# Side-chain swaps in a minibinder against a Winogradskyella STAS/SEC14 protein

The starting design is a helical minibinder of 83 residues. It lays its fourth helix across a helix and a strand of its target, a STAS/SEC14 domain-containing protein from an unclassified Winogradskyella. Nothing here is measured: all structures and effects on binding are a model's predictions.

Target sequence: MTDSLHLYFCDITIFKNYFIVVMKEGTDITVGHSDVLFDISKTYFGGKQFVYISNRINSYSVNPNVYKKINEIENLAGFAVVSYGFKTSGNVKIEQLYFDKPIEVFDNINDAKEWAKSVVKNLT

Starting binder sequence: MDLAERTRAVYERFFERGESPSSAELIELIQEYASARDRTPEERRAAEELVRQIRRAPNREKFLALAVRLLERGRLDALVPPD

Predicted starting complex, target first:
Amino acid sequence: MTDSLHLYFCDITIFKNYFIVVMKEGTDITVGHSDVLFDISKTYFGGKQFVYISNRINSYSVNPNVYKKINEIENLAGFAVVSYGFKTSGNVKIEQLYFDKPIEVFDNINDAKEWAKSVVKNLT
Amino acid sequence: MDLAERTRAVYERFFERGESPSSAELIELIQEYASARDRTPEERRAAEELVRQIRRAPNREKFLALAVRLLERGRLDALVPPD
């Protein structure tokens, strides 16, 4: 069963084994925002493995410490970035410096969803 | 029992003992939170919107759990998009 959350800084669609986060245009994402995302993951997934899909429709900035905080989520199985040309063409290699979990880049949401399902399936 | 104590008790029932608060109990807590003298207009709007969402779907158990967690942390504002 899916659920949708409309937060002050993002919209989230939650599926069985992944959630899709769309940050709002022009937002500066800090550790406080990542703490809310942690609470959501804990509430909806508990200890079950899940994938974070960052759907980068909008332009926003992220404090690098946010990636460190997200990486600390024990049951995070992978991180997917959906990038749409130059608007969100941040260097994913920089994000990789902060993650010891699988990270992949896609140009469409459907490929990211399929990857997320595969990552979680391979861990069961 | 004041609001902080009631909120903590509901949080403990849900997250430590595995019980669910009723939607009516949670609505009451949220409305009391919104009535506190030092709430910003944004916090009041967040509380009002959250009550509407709970009333529309009182069996949305994961959402109720999230609301309790955010209420206990003082972060109900997280659940309201800007106007």

At the centre, binder F63 and L66 cover target L5, with L66 also reaching target I40 and T43. Binder K62 lies against target Y44, while binder R69, L70 and R73 gather around target D39. At one edge, binder R60 forms a salt bridge with target D3. At the other, binder A78 shares a backbone hydrogen bond with target Y8.

Each trial alters the parent, meaning the best design so far, and is compared with it.

## Trial 1. Positions 37, 75 and 79

Swapping R to S at position 37, R to H at position 75 and L to F at position 79 makes the design more likely to bind, by the model. In the fifth helix, R75's hydrogen bond to target Y8 gives way to one from H75 to target D39, and F79 rests on target L7, which leucine only grazed. Loop position 37 has no lasting contact. Elsewhere, binder Q53 gains a bond to the backbone of target H6, while binder R60 loses its links. All three swaps carry forward, their separate contributions unknown.

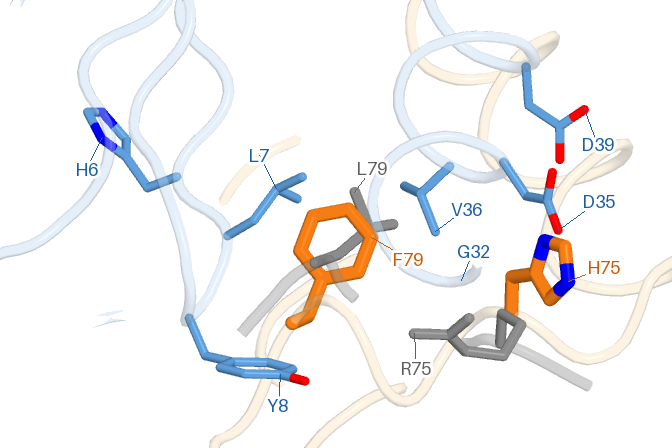
R to H at position 75 and L to F at position 79 near target L7, Y8 and D39, with old side chains gray, new ones orange and target residues blue. The close-ups each come from a single predicted structure, whose polar contacts are dashed; some don't hold up in repeat predictions, and the text doesn't count them.

## Trial 2. Position 42

With E to R at position 42, the model finds binding more likely. This third-helix residue goes from no stable contact to brushing target Y8, and binder R60 regains its bonds to target D3 and the S4 backbone. So light a touch suggests an indirect benefit. The swap is kept.

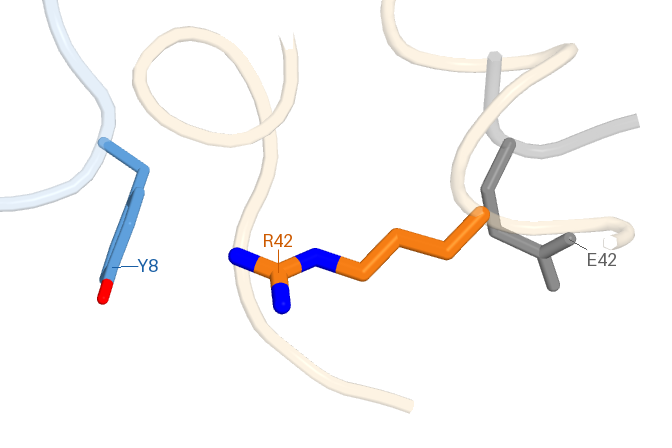
E to R at position 42, beside target Y8.

## Trial 3. Positions 53 and 60

Q to V at position 53 and R to Q at position 60 leave the design far less likely to bind, by the model. Valine's side chain cannot replace Q53's hydrogen bond to the backbone of target H6. Neutral Q60 loses both the salt bridge to target D3 and the bond to target S4. Either swap could account for the decline, and the parent stands.

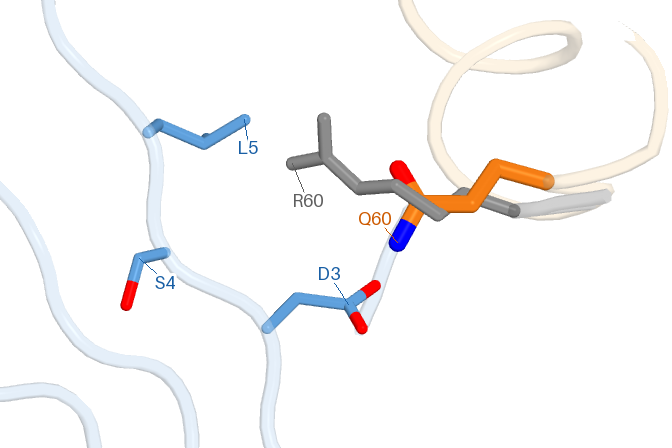
R to Q at position 60, with target D3, S4 and L5.

## Trial 4. Positions 69 and 81

The model rates binding less likely after R to G at position 69 and P to L at position 81. Glycine gives up arginine's contacts with target D39, K42 and T43, and may also loosen the fourth helix. In the tail, L81 meets target Y8 as proline did, so position 69 seems the likelier cause. Neither swap is kept.

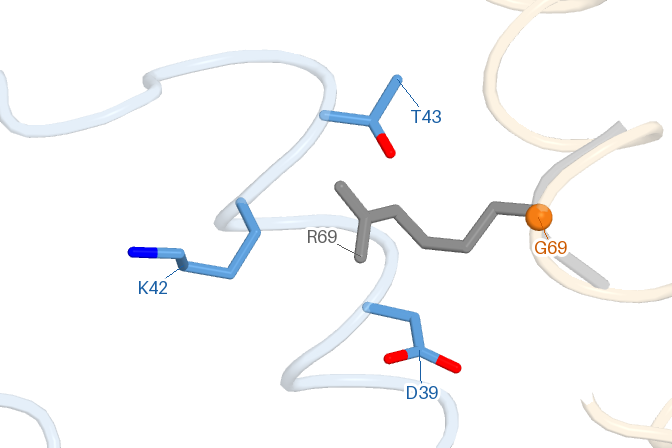
R to G at position 69, opposite target D39, K42 and T43.

## Trial 5. Position 63

F to K at position 63 makes predicted binding far less likely. Lysine still touches target L5, but the backbone bond to target Y44 disappears. It also takes over the bonds to target D3 and S4 from binder R60. The design thus appears to surrender an aromatic ring for polar links it already had, and the parent is retained.

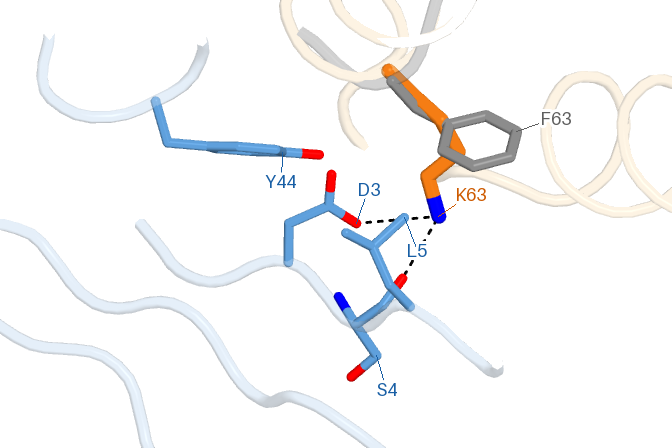
F to K at position 63, among target D3, S4, L5 and Y44.

## Trial 6. Position 63

A design with F to V at position 63 is far less likely to bind, by the model. Valine only skims target L5 and Y44, and binder R60 again loses its bonds to target D3 and S4. Together with the lysine result, this suggests that the site needs phenylalanine's bulk and shape as well as its nonpolar character. F63 stays.

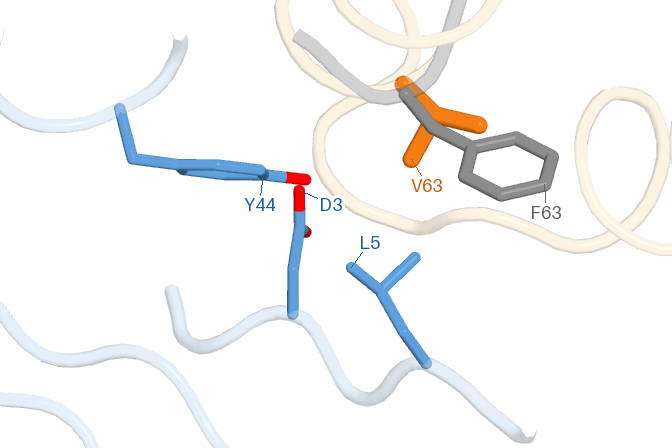
F to V at position 63, with target D3, L5 and Y44.

## Trial 7. Positions 66, 78 and 79

Combining L to N at position 66, A to F at position 78 and F to Y at position 79 leaves the modelled likelihood of binding about the same. N66 retains target T43 but loses the nonpolar L5 and I40. F78 keeps its backbone bond and spreads over target Y8, F9, G32, H33 and V36, while Y79 stays on target L7. A gain at 78 may offset a loss at 66. The parent is unchanged.

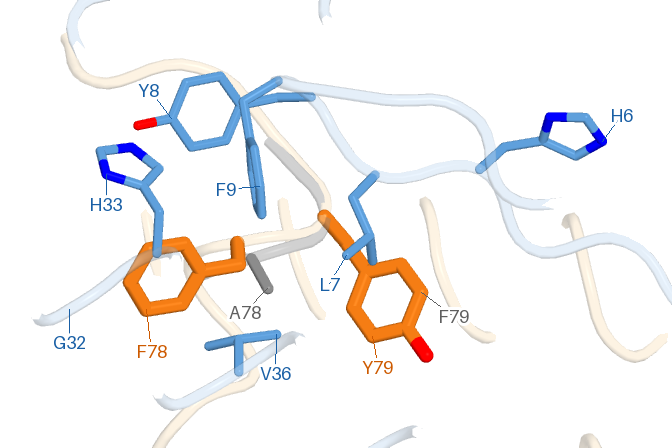
A to F at position 78 and F to Y at position 79, near target L7, Y8, F9 and V36.

## Trial 8. Positions 20 and 80

Binding becomes more likely, by the model, with S to P at position 20 and V to A at position 80. Both lie in loops: position 20 has no lasting target contact, and position 80 grazes target Y8 before and after. Binder R69 trades its hydrogen bond to target T43 for a salt bridge with target D39. Proline may stiffen its loop, but the contacts offer no clear explanation. Both swaps join the parent.

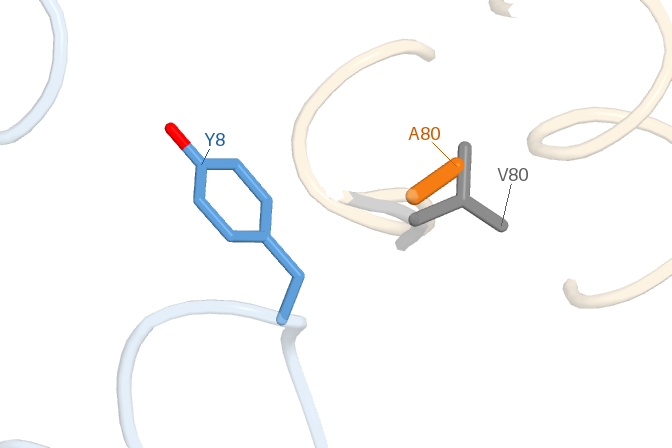
V to A at position 80, beside target Y8.

## Trial 9. Positions 31 and 63

Q to R at position 31 with F to K at position 63 gives a design the model considers far less likely to bind. Position 31, in the second helix, stays out of steady contact. K63 again displaces binder R60 from target D3 and S4. Because this swap alone was costly in trial 5, it probably explains the result. Both swaps are dropped.

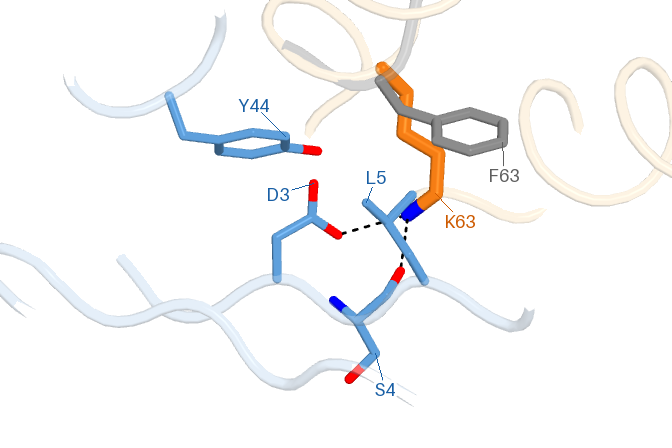
F to K at position 63, facing target D3, S4, L5 and Y44.

## Trial 10. Positions 75, 77 and 81

After H to R at position 75, D to T at position 77 and P to S at position 81, the design is about as likely to bind, by the model. R75 replaces histidine's hydrogen bond to target D39 with a salt bridge, but binder R69 loses its own bridge there, so the effects may cancel. T77 and S81 meet target Y8 much as their predecessors did. The parent stands.

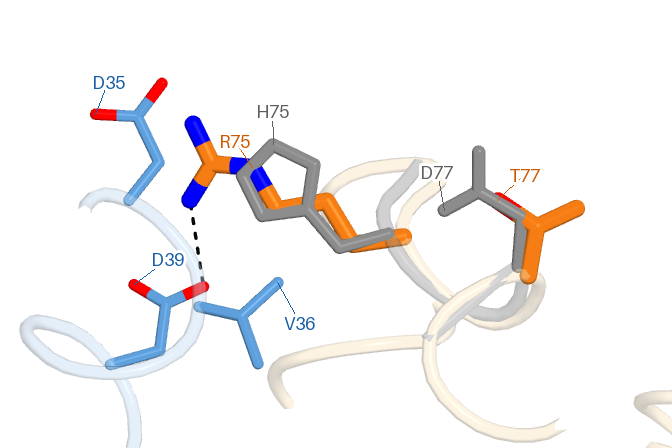
H to R at position 75 and D to T at position 77, with target D35, V36 and D39.

## Trial 11. Positions 42 and 80

R to Y at position 42 and A to V at position 80 make binding far less likely in the model. Y42 loses arginine's faint touch on target Y8, which V80 still grazes, and binder H75 loses its hydrogen bond to target D39. These modest changes do not readily explain so large a drop. The parent keeps R42 and A80.

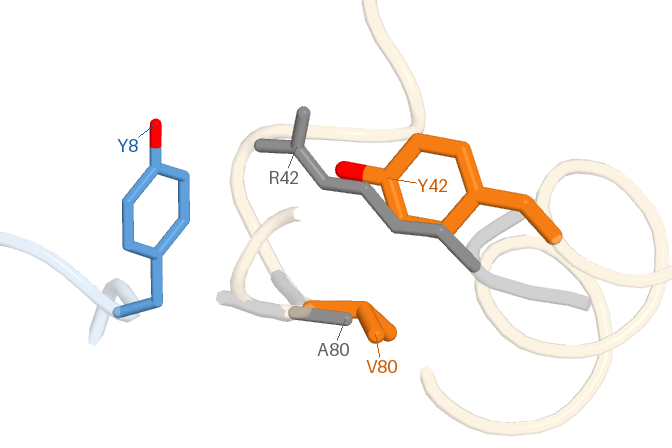
R to Y at position 42 and A to V at position 80, with target Y8.

## Trial 12. Positions 66 and 80

With L to E at position 66 and A to L at position 80, the design is far less likely to bind, by the model. It cannot be placed reliably on the target, so its contacts are unknown. The parent's L66 nestles among target L5, I40 and Y44 and close to target D39, a setting probably hostile to a negative charge. L80 may also contribute. Neither swap survives.

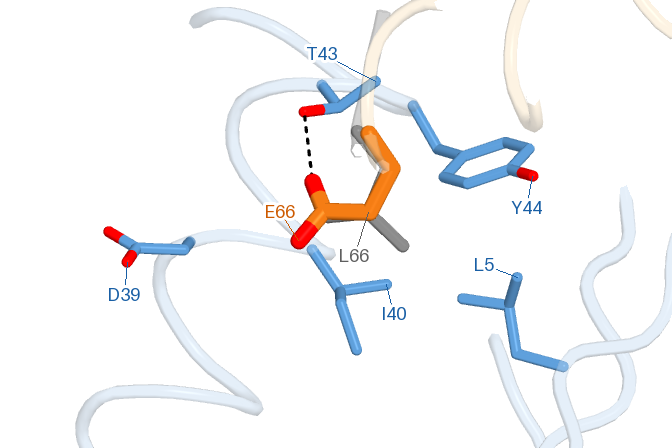
L to E at position 66, with target L5, D39, I40, T43 and Y44.

## Trial 13. Positions 66, 78 and 80

The model judges binding less likely with L to Y at position 66, A to V at position 78 and A to Y at position 80. Y66 holds target L5 and I40 but loses D39, T43 and Y44. Binder R69 and L70 also shed contacts, as though the larger ring unsettles the fourth helix. V78 adds target L7, while Y80 merely brushes target Y8. The parent is retained.

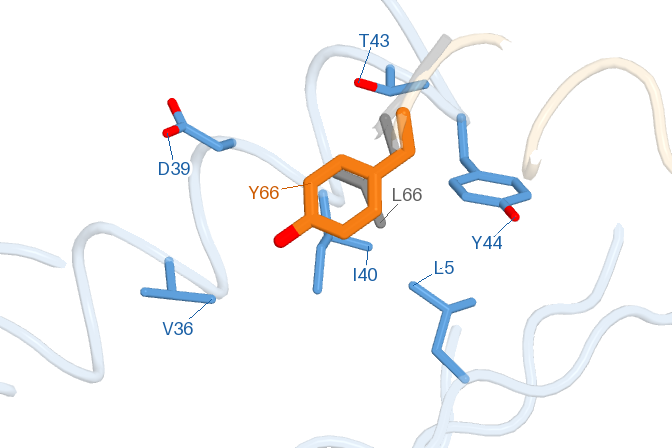
L to Y at position 66, near target L5, I40, T43 and Y44.

## Trial 14. Position 69

Swapping R to E at position 69 lowers the predicted likelihood of binding. Glutamate forms a salt bridge with target K42, but puts a negative charge beside target D39, arginine's former partner. Binder R73 also ends up near the like charge of target K42. These repulsions plausibly outweigh the new pairing, and R69 stays.

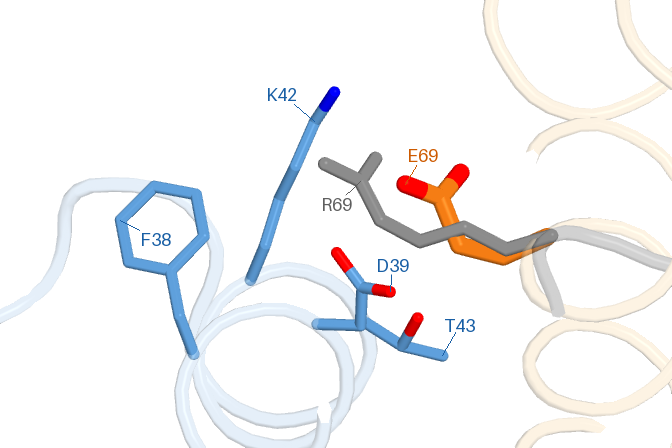
R to E at position 69, opposite target D39, K42 and T43.

## Trial 15. Positions 60 and 70

R to Y at position 60 and L to D at position 70 render binding far less likely, by the model. No dependable arrangement of the complex emerges. Judging from the parent, tyrosine would forfeit the salt bridge to target D3, and aspartate would bring a like charge to where leucine touches target D39. The effects cannot be separated, and both swaps are discarded.

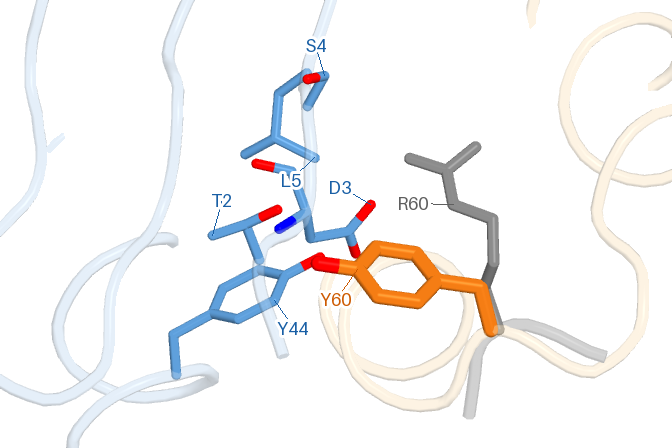
R to Y at position 60, overlaid on the parent's pose near target D3, S4 and L5.

## Trial 16. Positions 51, 75 and 77

Predicted binding is about as likely as before with V to I at position 51, H to L at position 75 and D to G at position 77. Position 51, in the third helix, has no stable target contact, and position 77 still skims target Y8. L75 loses the hydrogen bond to target D39, suggesting that this bond is dispensable, at least in this combination. The parent remains.

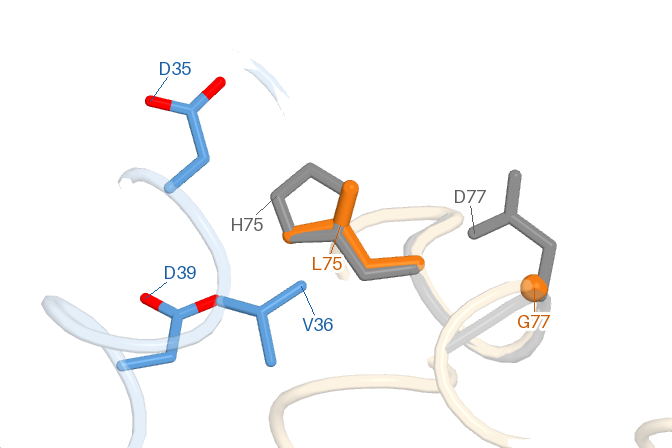
H to L at position 75 and D to G at position 77, with target D35, V36 and D39.

## Trial 17. Positions 62, 63 and 77

K to E at position 62, F to A at position 63 and D to K at position 77 make the design far less likely to bind, by the model. Its placement is too uncertain to assign contacts. In the parent, K62 bonds to the backbone of target T43, F63 covers target L5, and D77 hardly reaches target Y8. Losing the ring fits the earlier declines at 63, though either charge reversal could add to the cost. None is kept.

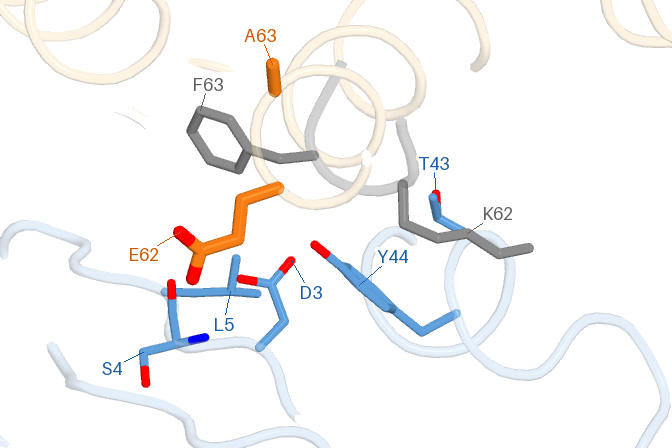
K to E at position 62 and F to A at position 63, overlaid on the parent's pose near target L5, T43 and Y44.

## Trial 18. Positions 14 and 22

F to V at position 14 and S to T at position 22 raise the modelled likelihood of binding. Neither site, in the first helix and a loop respectively, steadily touches the target before or after. Binder R69 switches from its salt bridge with target D39 back to a hydrogen bond with target T43. The contacts do not explain the gain. Both swaps carry forward.

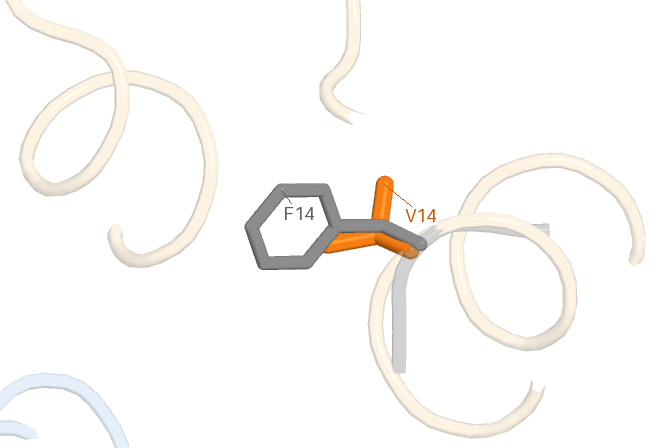
F to V at position 14, with no target residue near enough to draw.

## Trial 19. Positions 15 and 80

With F to Y at position 15 and A to P at position 80, the model finds binding far less likely. In the first helix, Y15 hydrogen-bonds to target T43, where phenylalanine simply rested, and P80 settles against target L7 and Y8. However, binder Q53 and F63 lose their hydrogen bonds, and binder P82 leaves target Y8. The new contacts may come at the expense of the wider fit. The parent stands.

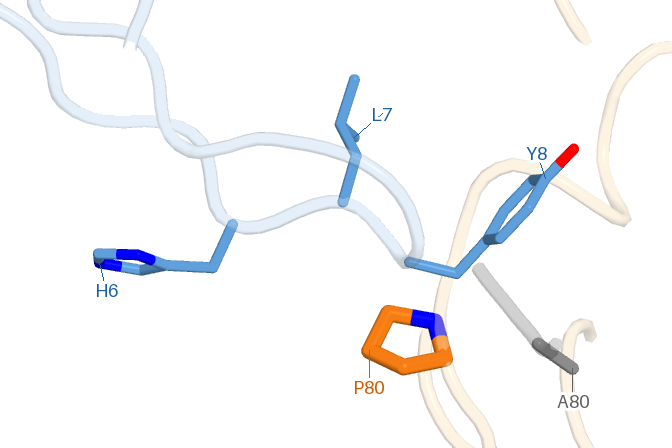
A to P at position 80, beside target H6, L7 and Y8.

## The best design and what the target favors

The best design comes from trial 18 and is far more likely to bind than the starting design, by the model. It differs by V14, P20, T22, S37, R42, H75, F79 and A80.

Final binder sequence: MDLAERTRAVYERVFERGEPPTSAELIELIQEYASASDRTPRERRAAEELVRQIRRAPNREKFLALAVRLLERGHLDAFAPPD

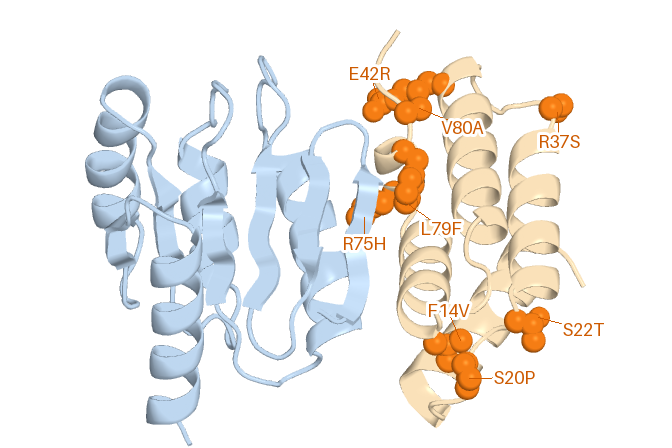
The whole final complex, with the target pale blue, the binder pale orange and side chains that differ from the start as orange spheres.

The predictions favor a nonpolar centre, with phenylalanine at binder position 63 over target L5 and leucine at 66 between target L5, I40 and Y44. Around it they favor positive and polar side chains: binder R60 at target D3, binder R69 and R73 beside target D39, and binder Q53 and K62 bonding to the target's backbone. Toward the tail, binder A78 pairs its backbone with target Y8, and binder F79 lays a ring on target L7. Positions 75, 77 and 78 appear more tolerant, while alanine fares best at 80, although all of this last evidence comes from combined swaps.

The predictions disfavor a small or charged residue at 63, acidic side chains near target D39, and new contacts that displace existing ones. They can also reward changes away from the interface, provided the nonpolar centre and its polar rim stay intact.